Researcher: The target is a CsbD family protein from Bacillota: MAFMDKLGQMANKVGEVAGDTFDYGKAKGKVVLEKGKIKDVKEAMGDYVYDAVSSSGEIDMDRIKAFCAEIDQHVANIEDLQAEARQSGDNLSETFGGREEE

The starting design is a 68-residue minibinder: SKEEKKKLIIETLEAIFFHHIQILIDFAKELEKNNEVAEEIREVVDEVKEKSKRAFKKLEKQIIEEFQ

A model of the two together, with the target as the first chain:
Amino acid sequence: MAFMDKLGQMANKVGEVAGDTFDYGKAKGKVVLEKGKIKDVKEAMGDYVYDAVSSSGEIDMDRIKAFCAEIDQHVANIEDLQAEARQSGDNLSETFGGREEE
Amino acid sequence: SKEEKKKLIIETLEAIFFHHIQILIDFAKELEKNNEVAEEIREVVDEVKEKSKRAFKKLEKQIIEEFQ
């Protein structure tokens, strides 16, 4: 194999591994951000409930359902991001012959 | 020399590899400054750093074997 072809193949492999590692970290970071958004929604829902009970004593269940739907969307986003992270980790394992999956 | 060329190639590939990883780390550090989830972001950064070091060590071993 010519030297320049071999150098090109090694550079491609370095790039592929760097890309998979980057994609793994990006997906994991986005999961953390989505979990933070869930905390924010739960906090907002609790604030609403406290204010409603303290003022009128009545809770609008349509508002509660909207908060829950928003949480459900973030949960779904997390599931998608976790699948992305697993795919990037699997790509890394394939590059190294399927050993040292993490 | 041949040995000097091998070393230069490995060092160049290492620099390119960790440059990409450093871009992610710098972005995560900006998120840490402005985010309630800074501790969790720091944990992801540490994981990425460790995975990156291990991944390049395996690449380096393979590169050395290819150039024997």

Where do they meet?

Modeller: Two binder helices lie along a largely helical stretch of the target. It offers hydrophobic side chains such as Phe3, Met10, Val14, Val17, Phe22 and Val32, interspersed with alanines, glycines and lysines. The target's Phe96 and Glu100 join the site from near its C-terminus. All the structures and binding effects here come from computation, not measurement. Each variant is compared with the reference, the best design up to that point.

Researcher: The binder's Asn35 sits in a loop and makes no lasting contact with the target. Does N35Q improve binding?

Modeller: No, it's predicted to be roughly neutral, so the reference stays. Gln35 finds no steady partner either, and a slightly longer amide away from the target probably has little to change.

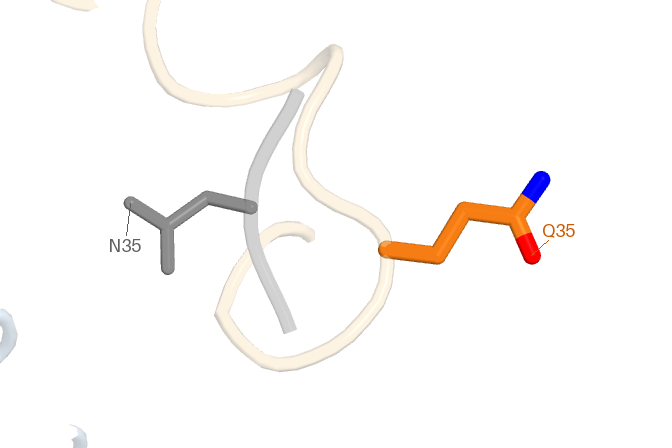
N35Q, with the old binder overlaid on the new pose and no target residue near enough to draw; close-ups show the old side chain in gray, the new in orange and target residues in blue. Each close-up shows one of several predicted models, with close polar atoms joined by dashes; the discussion ignores those that don't recur across predictions.

Researcher: Glu47, in the binder's second helix, rests against the target's Tyr24 and hydrogen-bonds to it. What happens to affinity with E47V?

Modeller: Predicted affinity falls, and we keep glutamate. The variant has no reliable pose, so its contacts are unknown. Valine's side chain cannot hydrogen-bond and is less suited to a helix, and either could contribute.

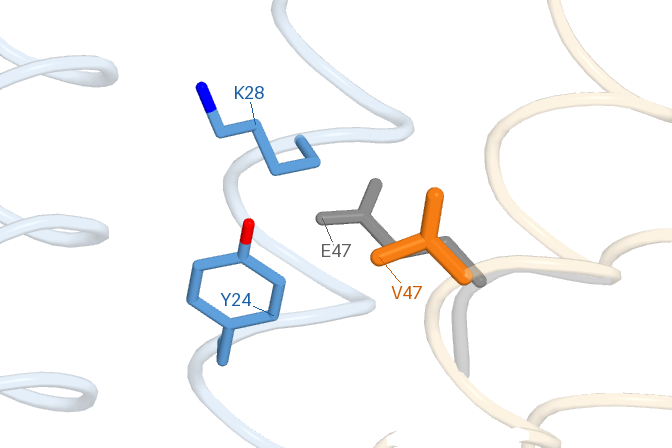
E47V beside the target's Tyr24 and Lys28.

Researcher: Leu24, in the binder's first helix, lies against the target's Phe22 and Gly25. If we make L24A, do we lose affinity?

Modeller: No, predicted affinity is about the same, and leucine stays. The variant's placement is uncertain, though, so this is weak evidence that the larger side chain is dispensable.

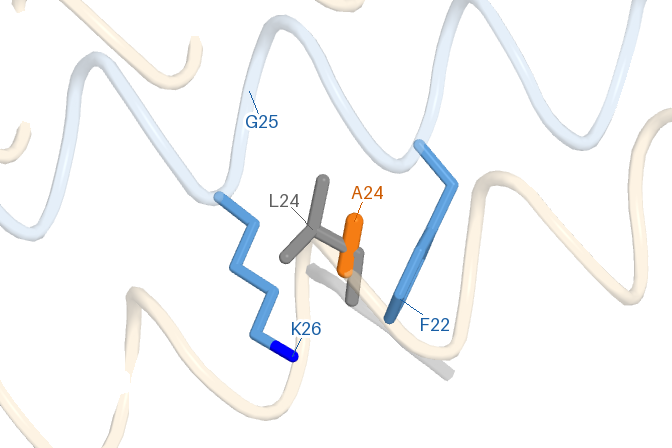
L24A with the target's Phe22, Gly25 and Lys26.

Researcher: The binder's Lys58, in the second helix, touches the target's Phe96 and forms a salt bridge with its Glu100. Say whether K58R raises binding.

Modeller: It does in the prediction, and this variant becomes the reference. Arg58 lies against both residues and hydrogen-bonds to the backbone of Glu100. Its broad guanidinium group keeps the positive charge while offering more surface and more hydrogen-bond donors, which may explain the gain.

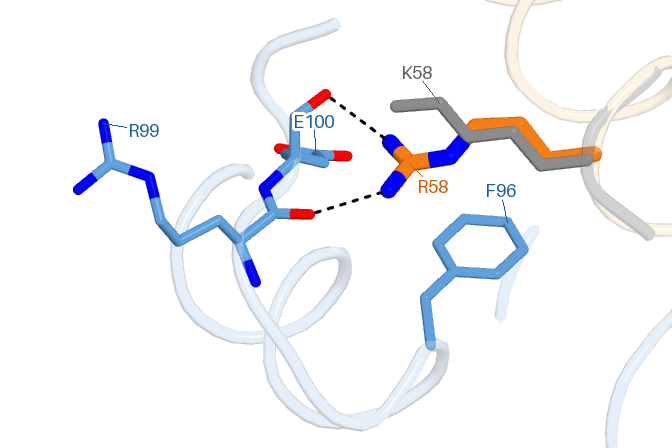
K58R with the target's Phe96, Arg99 and Glu100.

Researcher: His20, in the binder's first helix, only grazes the target's Phe22. Would the H20K variant bind less well than the reference?

Modeller: No, it's predicted to bind far better, and we carry it forward with Arg58. Lys20 extends across the target's Ala18, Gly19 and Phe22, so its long hydrocarbon stem probably covers surface that histidine misses. A like-charge approach between the binder's Glu36 and the target's Glu43 also disappears in this pose.

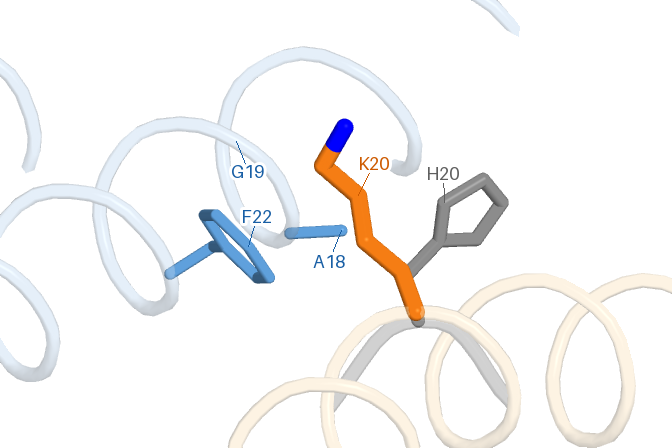
H20K alongside the target's Ala18, Gly19 and Phe22.

Researcher: Next door, the binder's Ile21 sits against the target's Thr21. Does I21F improve binding?

Modeller: No, it makes predicted binding far worse, so isoleucine remains. No dependable pose emerges. A rigid ring may be too bulky where the helices meet, but that is an inference from size alone.

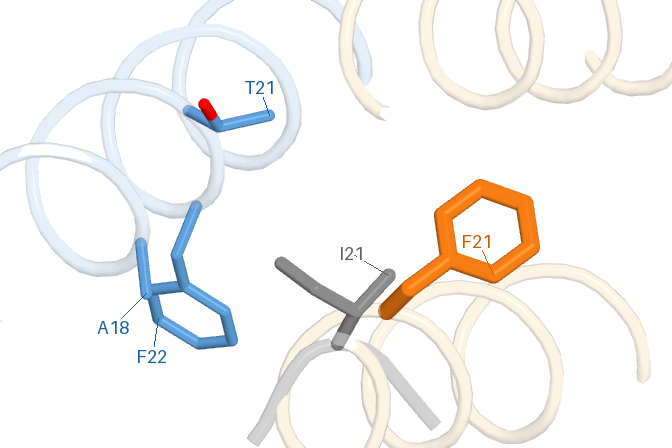
I21F near the target's Ala18, Thr21 and Phe22.

Researcher: Leu13, also in the binder's first helix, contacts the target's Ala11 and Val14. What happens to affinity when L13F is introduced?

Modeller: Predicted affinity rises, and Phe13 joins Lys20 and Arg58 in the reference. The ring keeps leucine's partners and also reaches the target's Leu7 and Met10. This nonpolar patch seems wide enough to reward a larger hydrophobic side chain.

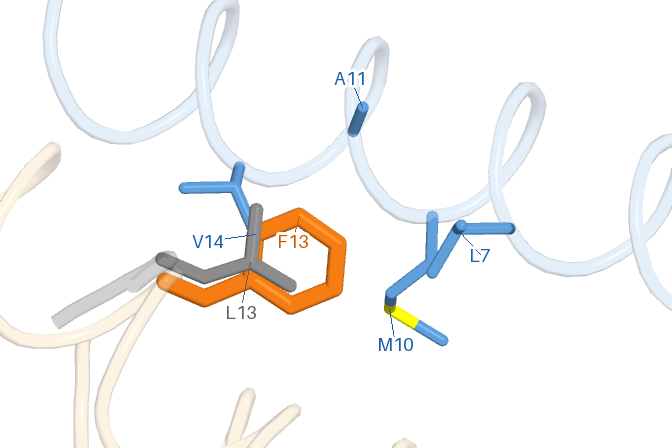
L13F among the target's Leu7, Met10, Ala11 and Val14.

Researcher: In the second helix, the binder's Gln62 hydrogen-bonds to the target's Lys13 and leans on its Phe96. If we make Q62M, do we lose affinity?

Modeller: No, affinity is expected to hold, and the reference is unchanged. Met62 gives up the hydrogen bond but nestles against both residues. Nonpolar contact plausibly compensates for the lost polar interaction.

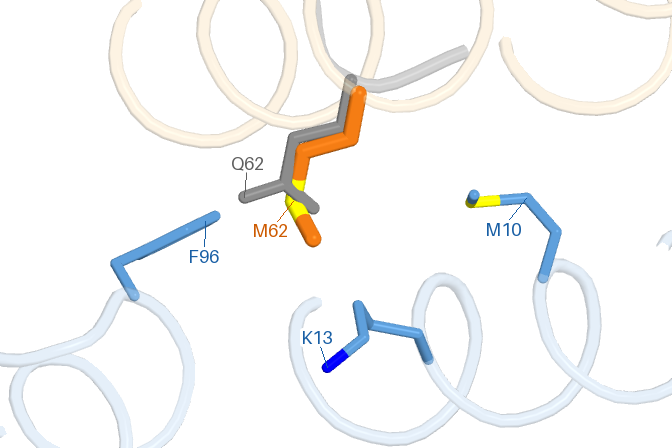
Q62M with the target's Met10, Lys13 and Phe96.

Researcher: Ala55, in the same binder helix, just brushes the target's Val17, Thr21 and Phe96 in the current reference. Say whether A55G raises binding.

Modeller: It doesn't; predicted binding is flat, and we keep alanine. Gly55 remains in faint contact with Val17 and Phe96. The methyl group apparently contributes little to the interface.

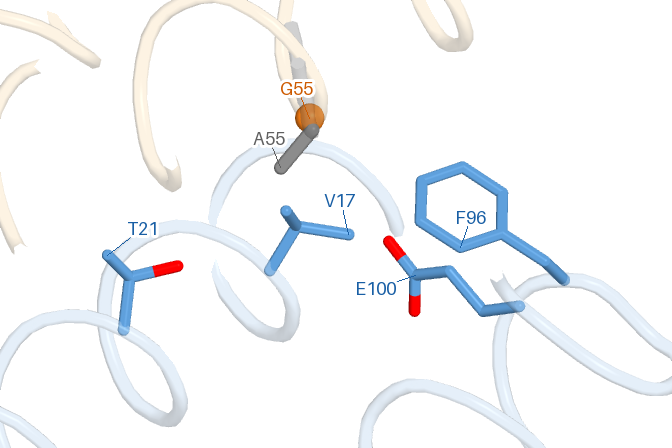
A55G near the target's Val17, Thr21, Phe96 and Glu100.

Researcher: The binder's Ile41, earlier in that helix, presses on the target's Val32. Would the I41M variant bind less well?

Modeller: No, about as well by prediction, so isoleucine stays. Met41 spreads over the target's Gly29, Val32 and Leu33, and the binder's Glu40 gains a salt bridge to the target's Lys35. The added contacts bring no clear benefit, perhaps because ordering a flexible methionine has a cost.

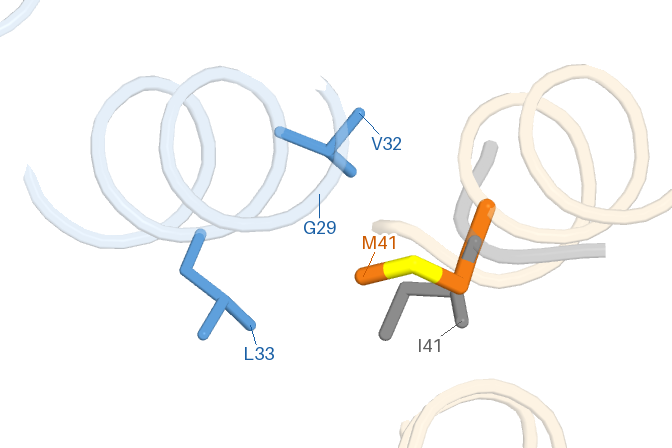
I41M beside the target's Gly29, Val32 and Leu33.

Researcher: Leu59, in the binder's second helix, is tucked among the target's Lys13, Val14, Val17 and Phe96. Does L59H improve binding?

Modeller: No, the computed binding is far worse, and leucine is retained. The variant has no trustworthy pose. Histidine's polar ring is probably a poor match for the mostly hydrophobic surroundings that leucine occupies.

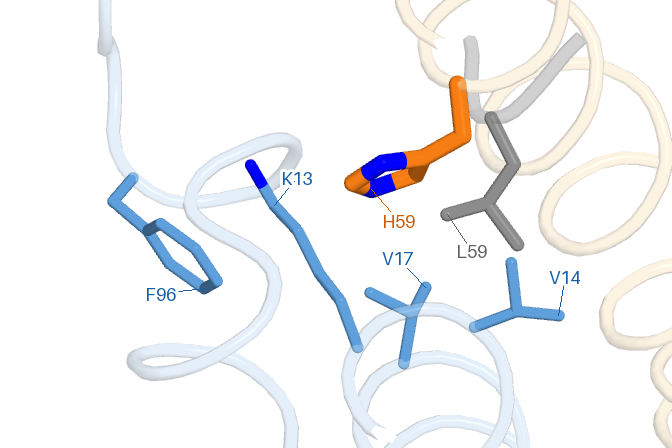
L59H with the target's Lys13, Val14, Val17 and Phe96.

Researcher: The binder's Leu24 now spans the target's Phe22, Gly25 and Lys26. What happens to affinity with L24S?

Modeller: Predicted affinity falls sharply, so we keep leucine. Ser24 reaches only Phe22. Size alone may not explain this, since alanine comes out roughly neutral, though on an earlier reference and with an uncertain pose. A polar hydroxyl may be unwelcome on this surface.

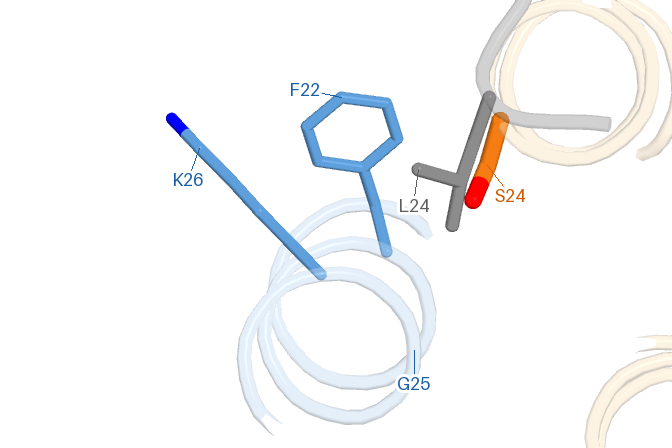
L24S beside the target's Phe22, Gly25 and Lys26.

Researcher: The binder's Lys20 covers the target's Ala18, Gly19 and Phe22. If we make K20R, do we lose affinity?

Modeller: No, modelled affinity is kept, and lysine stays in the reference. Arg20 loses Gly19 but holds Ala18 and Phe22. Its similarly long side chain seems to do much the same job.

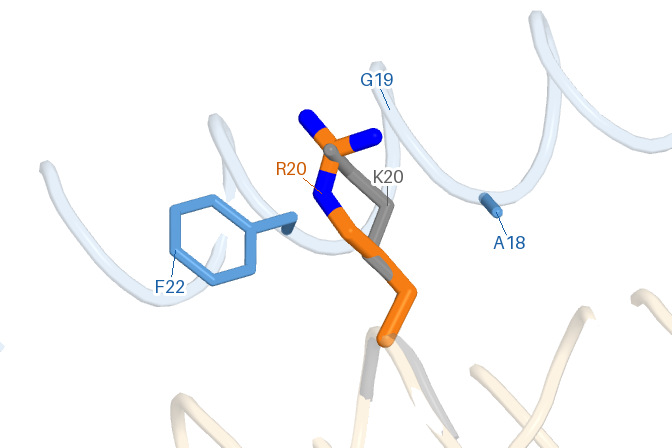
K20R with the target's Ala18, Gly19 and Phe22.

Researcher: Ile9, early in the binder's first helix, meets the target's Phe3 and Leu7. Say whether I9F raises binding.

Modeller: It doesn't; it lowers predicted binding, so isoleucine remains. Phe9 touches the same residues, and the contacts don't explain the loss. The ring may fit less comfortably while reaching nothing new.

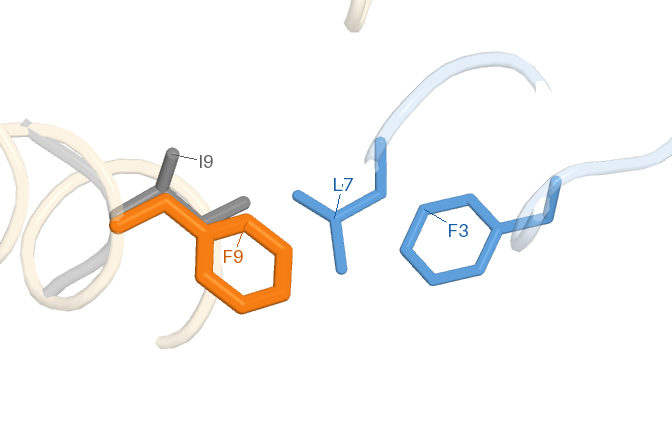
I9F next to the target's Phe3 and Leu7.

Researcher: Return to the binder's Leu24, against the target's Phe22, Gly25 and Lys26. Would the L24R variant bind less well than the reference?

Modeller: Yes, it's predicted to bind far less well, and is set aside. Arg24 retains only Phe22, while the binder's Lys20 loses that residue. The binder's Ile21, Ile41 and Val44 pick up the target's Ala18, Gly29 and Gly25, respectively, without rescuing the result. As with serine, polarity is a likely problem, and the target's Lys26 may also repel the new charge.

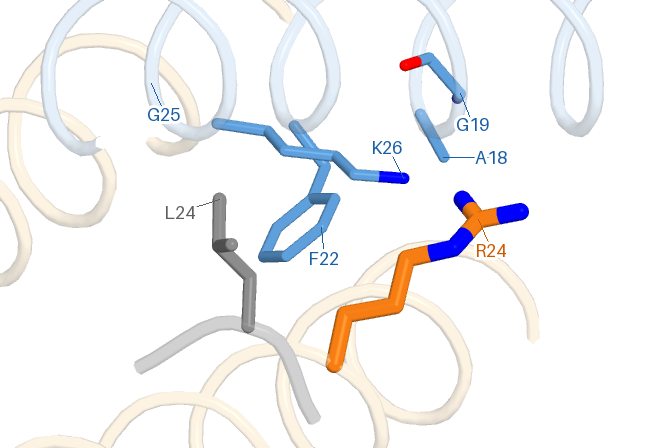
L24R with the target's Ala18, Gly19, Phe22, Gly25 and Lys26.

Researcher: Take the binder's Lys20 again, over the target's Ala18, Gly19 and Phe22. Does K20Y improve binding?

Modeller: No, the prediction is roughly neutral, and lysine stays. Tyr20 contacts Ala18 and Phe22. Elsewhere, the binder's Ile21 gains the target's Phe22, and the binder's Glu66 stops resting on the target's Lys6. Since lysine, arginine and tyrosine fare alike, reach probably matters more here than positive charge.

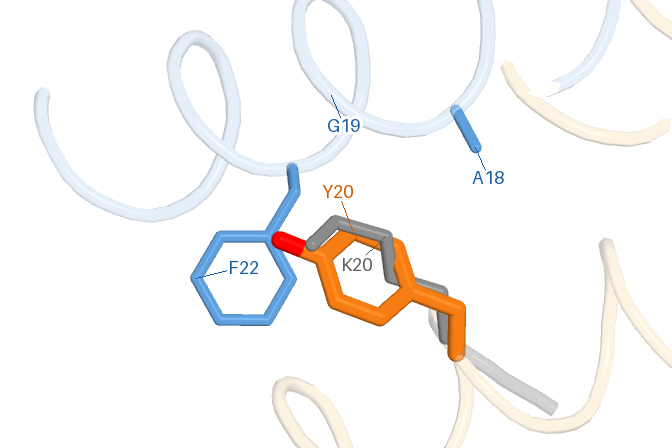
K20Y alongside the target's Ala18, Gly19 and Phe22.

Researcher: Glu40, near the start of the binder's second helix, lies against the target's Val32. What happens to affinity with E40Y?

Modeller: Affinity is predicted to fall, so glutamate is kept. Tyr40 still touches only Val32, which leaves the cause unclear. Removing a negative charge near the target's lysines could play a part.

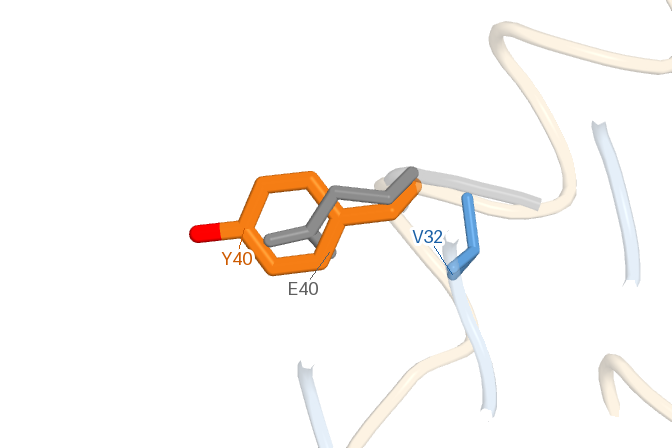
E40Y beside the target's Val32.

Researcher: Lys51, midway along that binder helix, rests on the target's Tyr24. If we make K51W, do we lose affinity?

Modeller: Yes, predicted affinity falls, and we keep lysine. Trp51 retains Tyr24 and adds the target's Leu92, so lost contact isn't the evident cause. The bulky indole may be harder to accommodate than a flexible lysine.

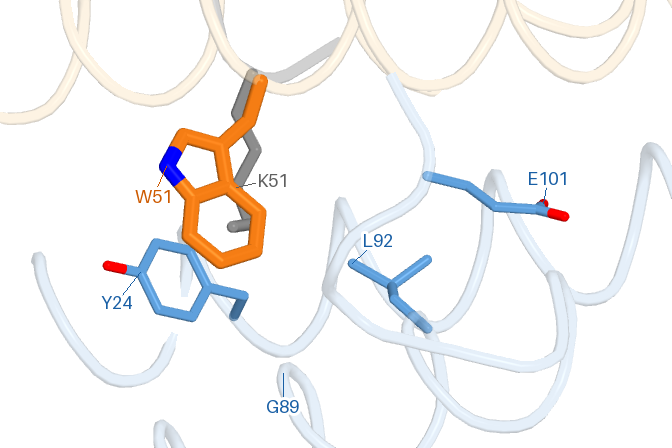
K51W with the target's Tyr24, Gly89, Leu92 and Glu101.

Researcher: Which design comes out best overall?

Modeller: The one carrying K58R, H20K and L13F: SKEEKKKLIIETFEAIFFHKIQILIDFAKELEKNNEVAEEIREVVDEVKEKSKRAFKRLEKQIIEEFQ

It is predicted to bind far better than the starting design, and its interface is modelled with confidence. In this complex the binder's Arg58 forms a salt bridge with the target's Glu100. The binder's Glu36 lies near the target's Asp40 and Glu43, so relief of that repulsion is unlikely to account for the benefit of H20K.

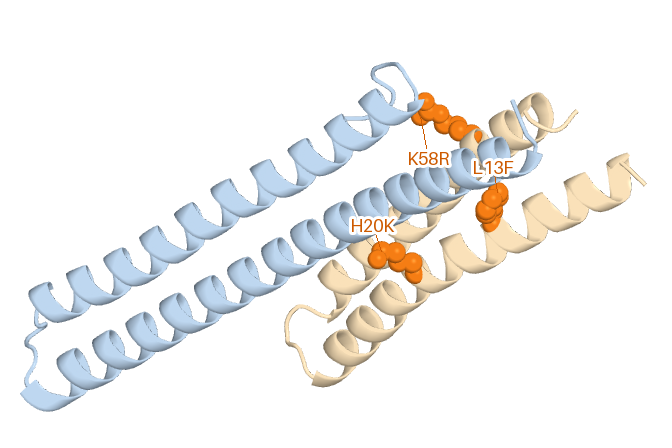
The whole final complex, with the target in pale blue, the binder in pale orange and side chains that differ from the start as orange spheres.

Researcher: So what does this target want from a binder?

Modeller: The predictions favor a hydrophobic face fitted to its helical surface. On the binder's first helix, that means phenylalanine at 13 over the target's Leu7, Met10, Ala11 and Val14, isoleucine at 9 and 21, and leucine at 24. Binder position 20 does well with a side chain that reaches the target's Ala18 and Phe22, whether lysine, arginine or tyrosine.

On the second helix, they favor Leu59 against the target's Val14, Val17 and Phe96, Arg58 beside its Phe96 and Glu100, and Glu47 hydrogen-bonded to its Tyr24. The binder's Phe17, Ile63 and Phe67 also line the interface, though no variant tests them. Binder positions 35, 41, 55 and 62 tolerate the mutations tried.

The predictions argue against polar replacements for the binder's Leu24 and Leu59, valine at 47, and the aromatic rings tried at 9, 21, 40 and 51. Extra bulk appears to pay only where it fits and covers additional nonpolar surface, and added contacts alone do not guarantee better predicted binding.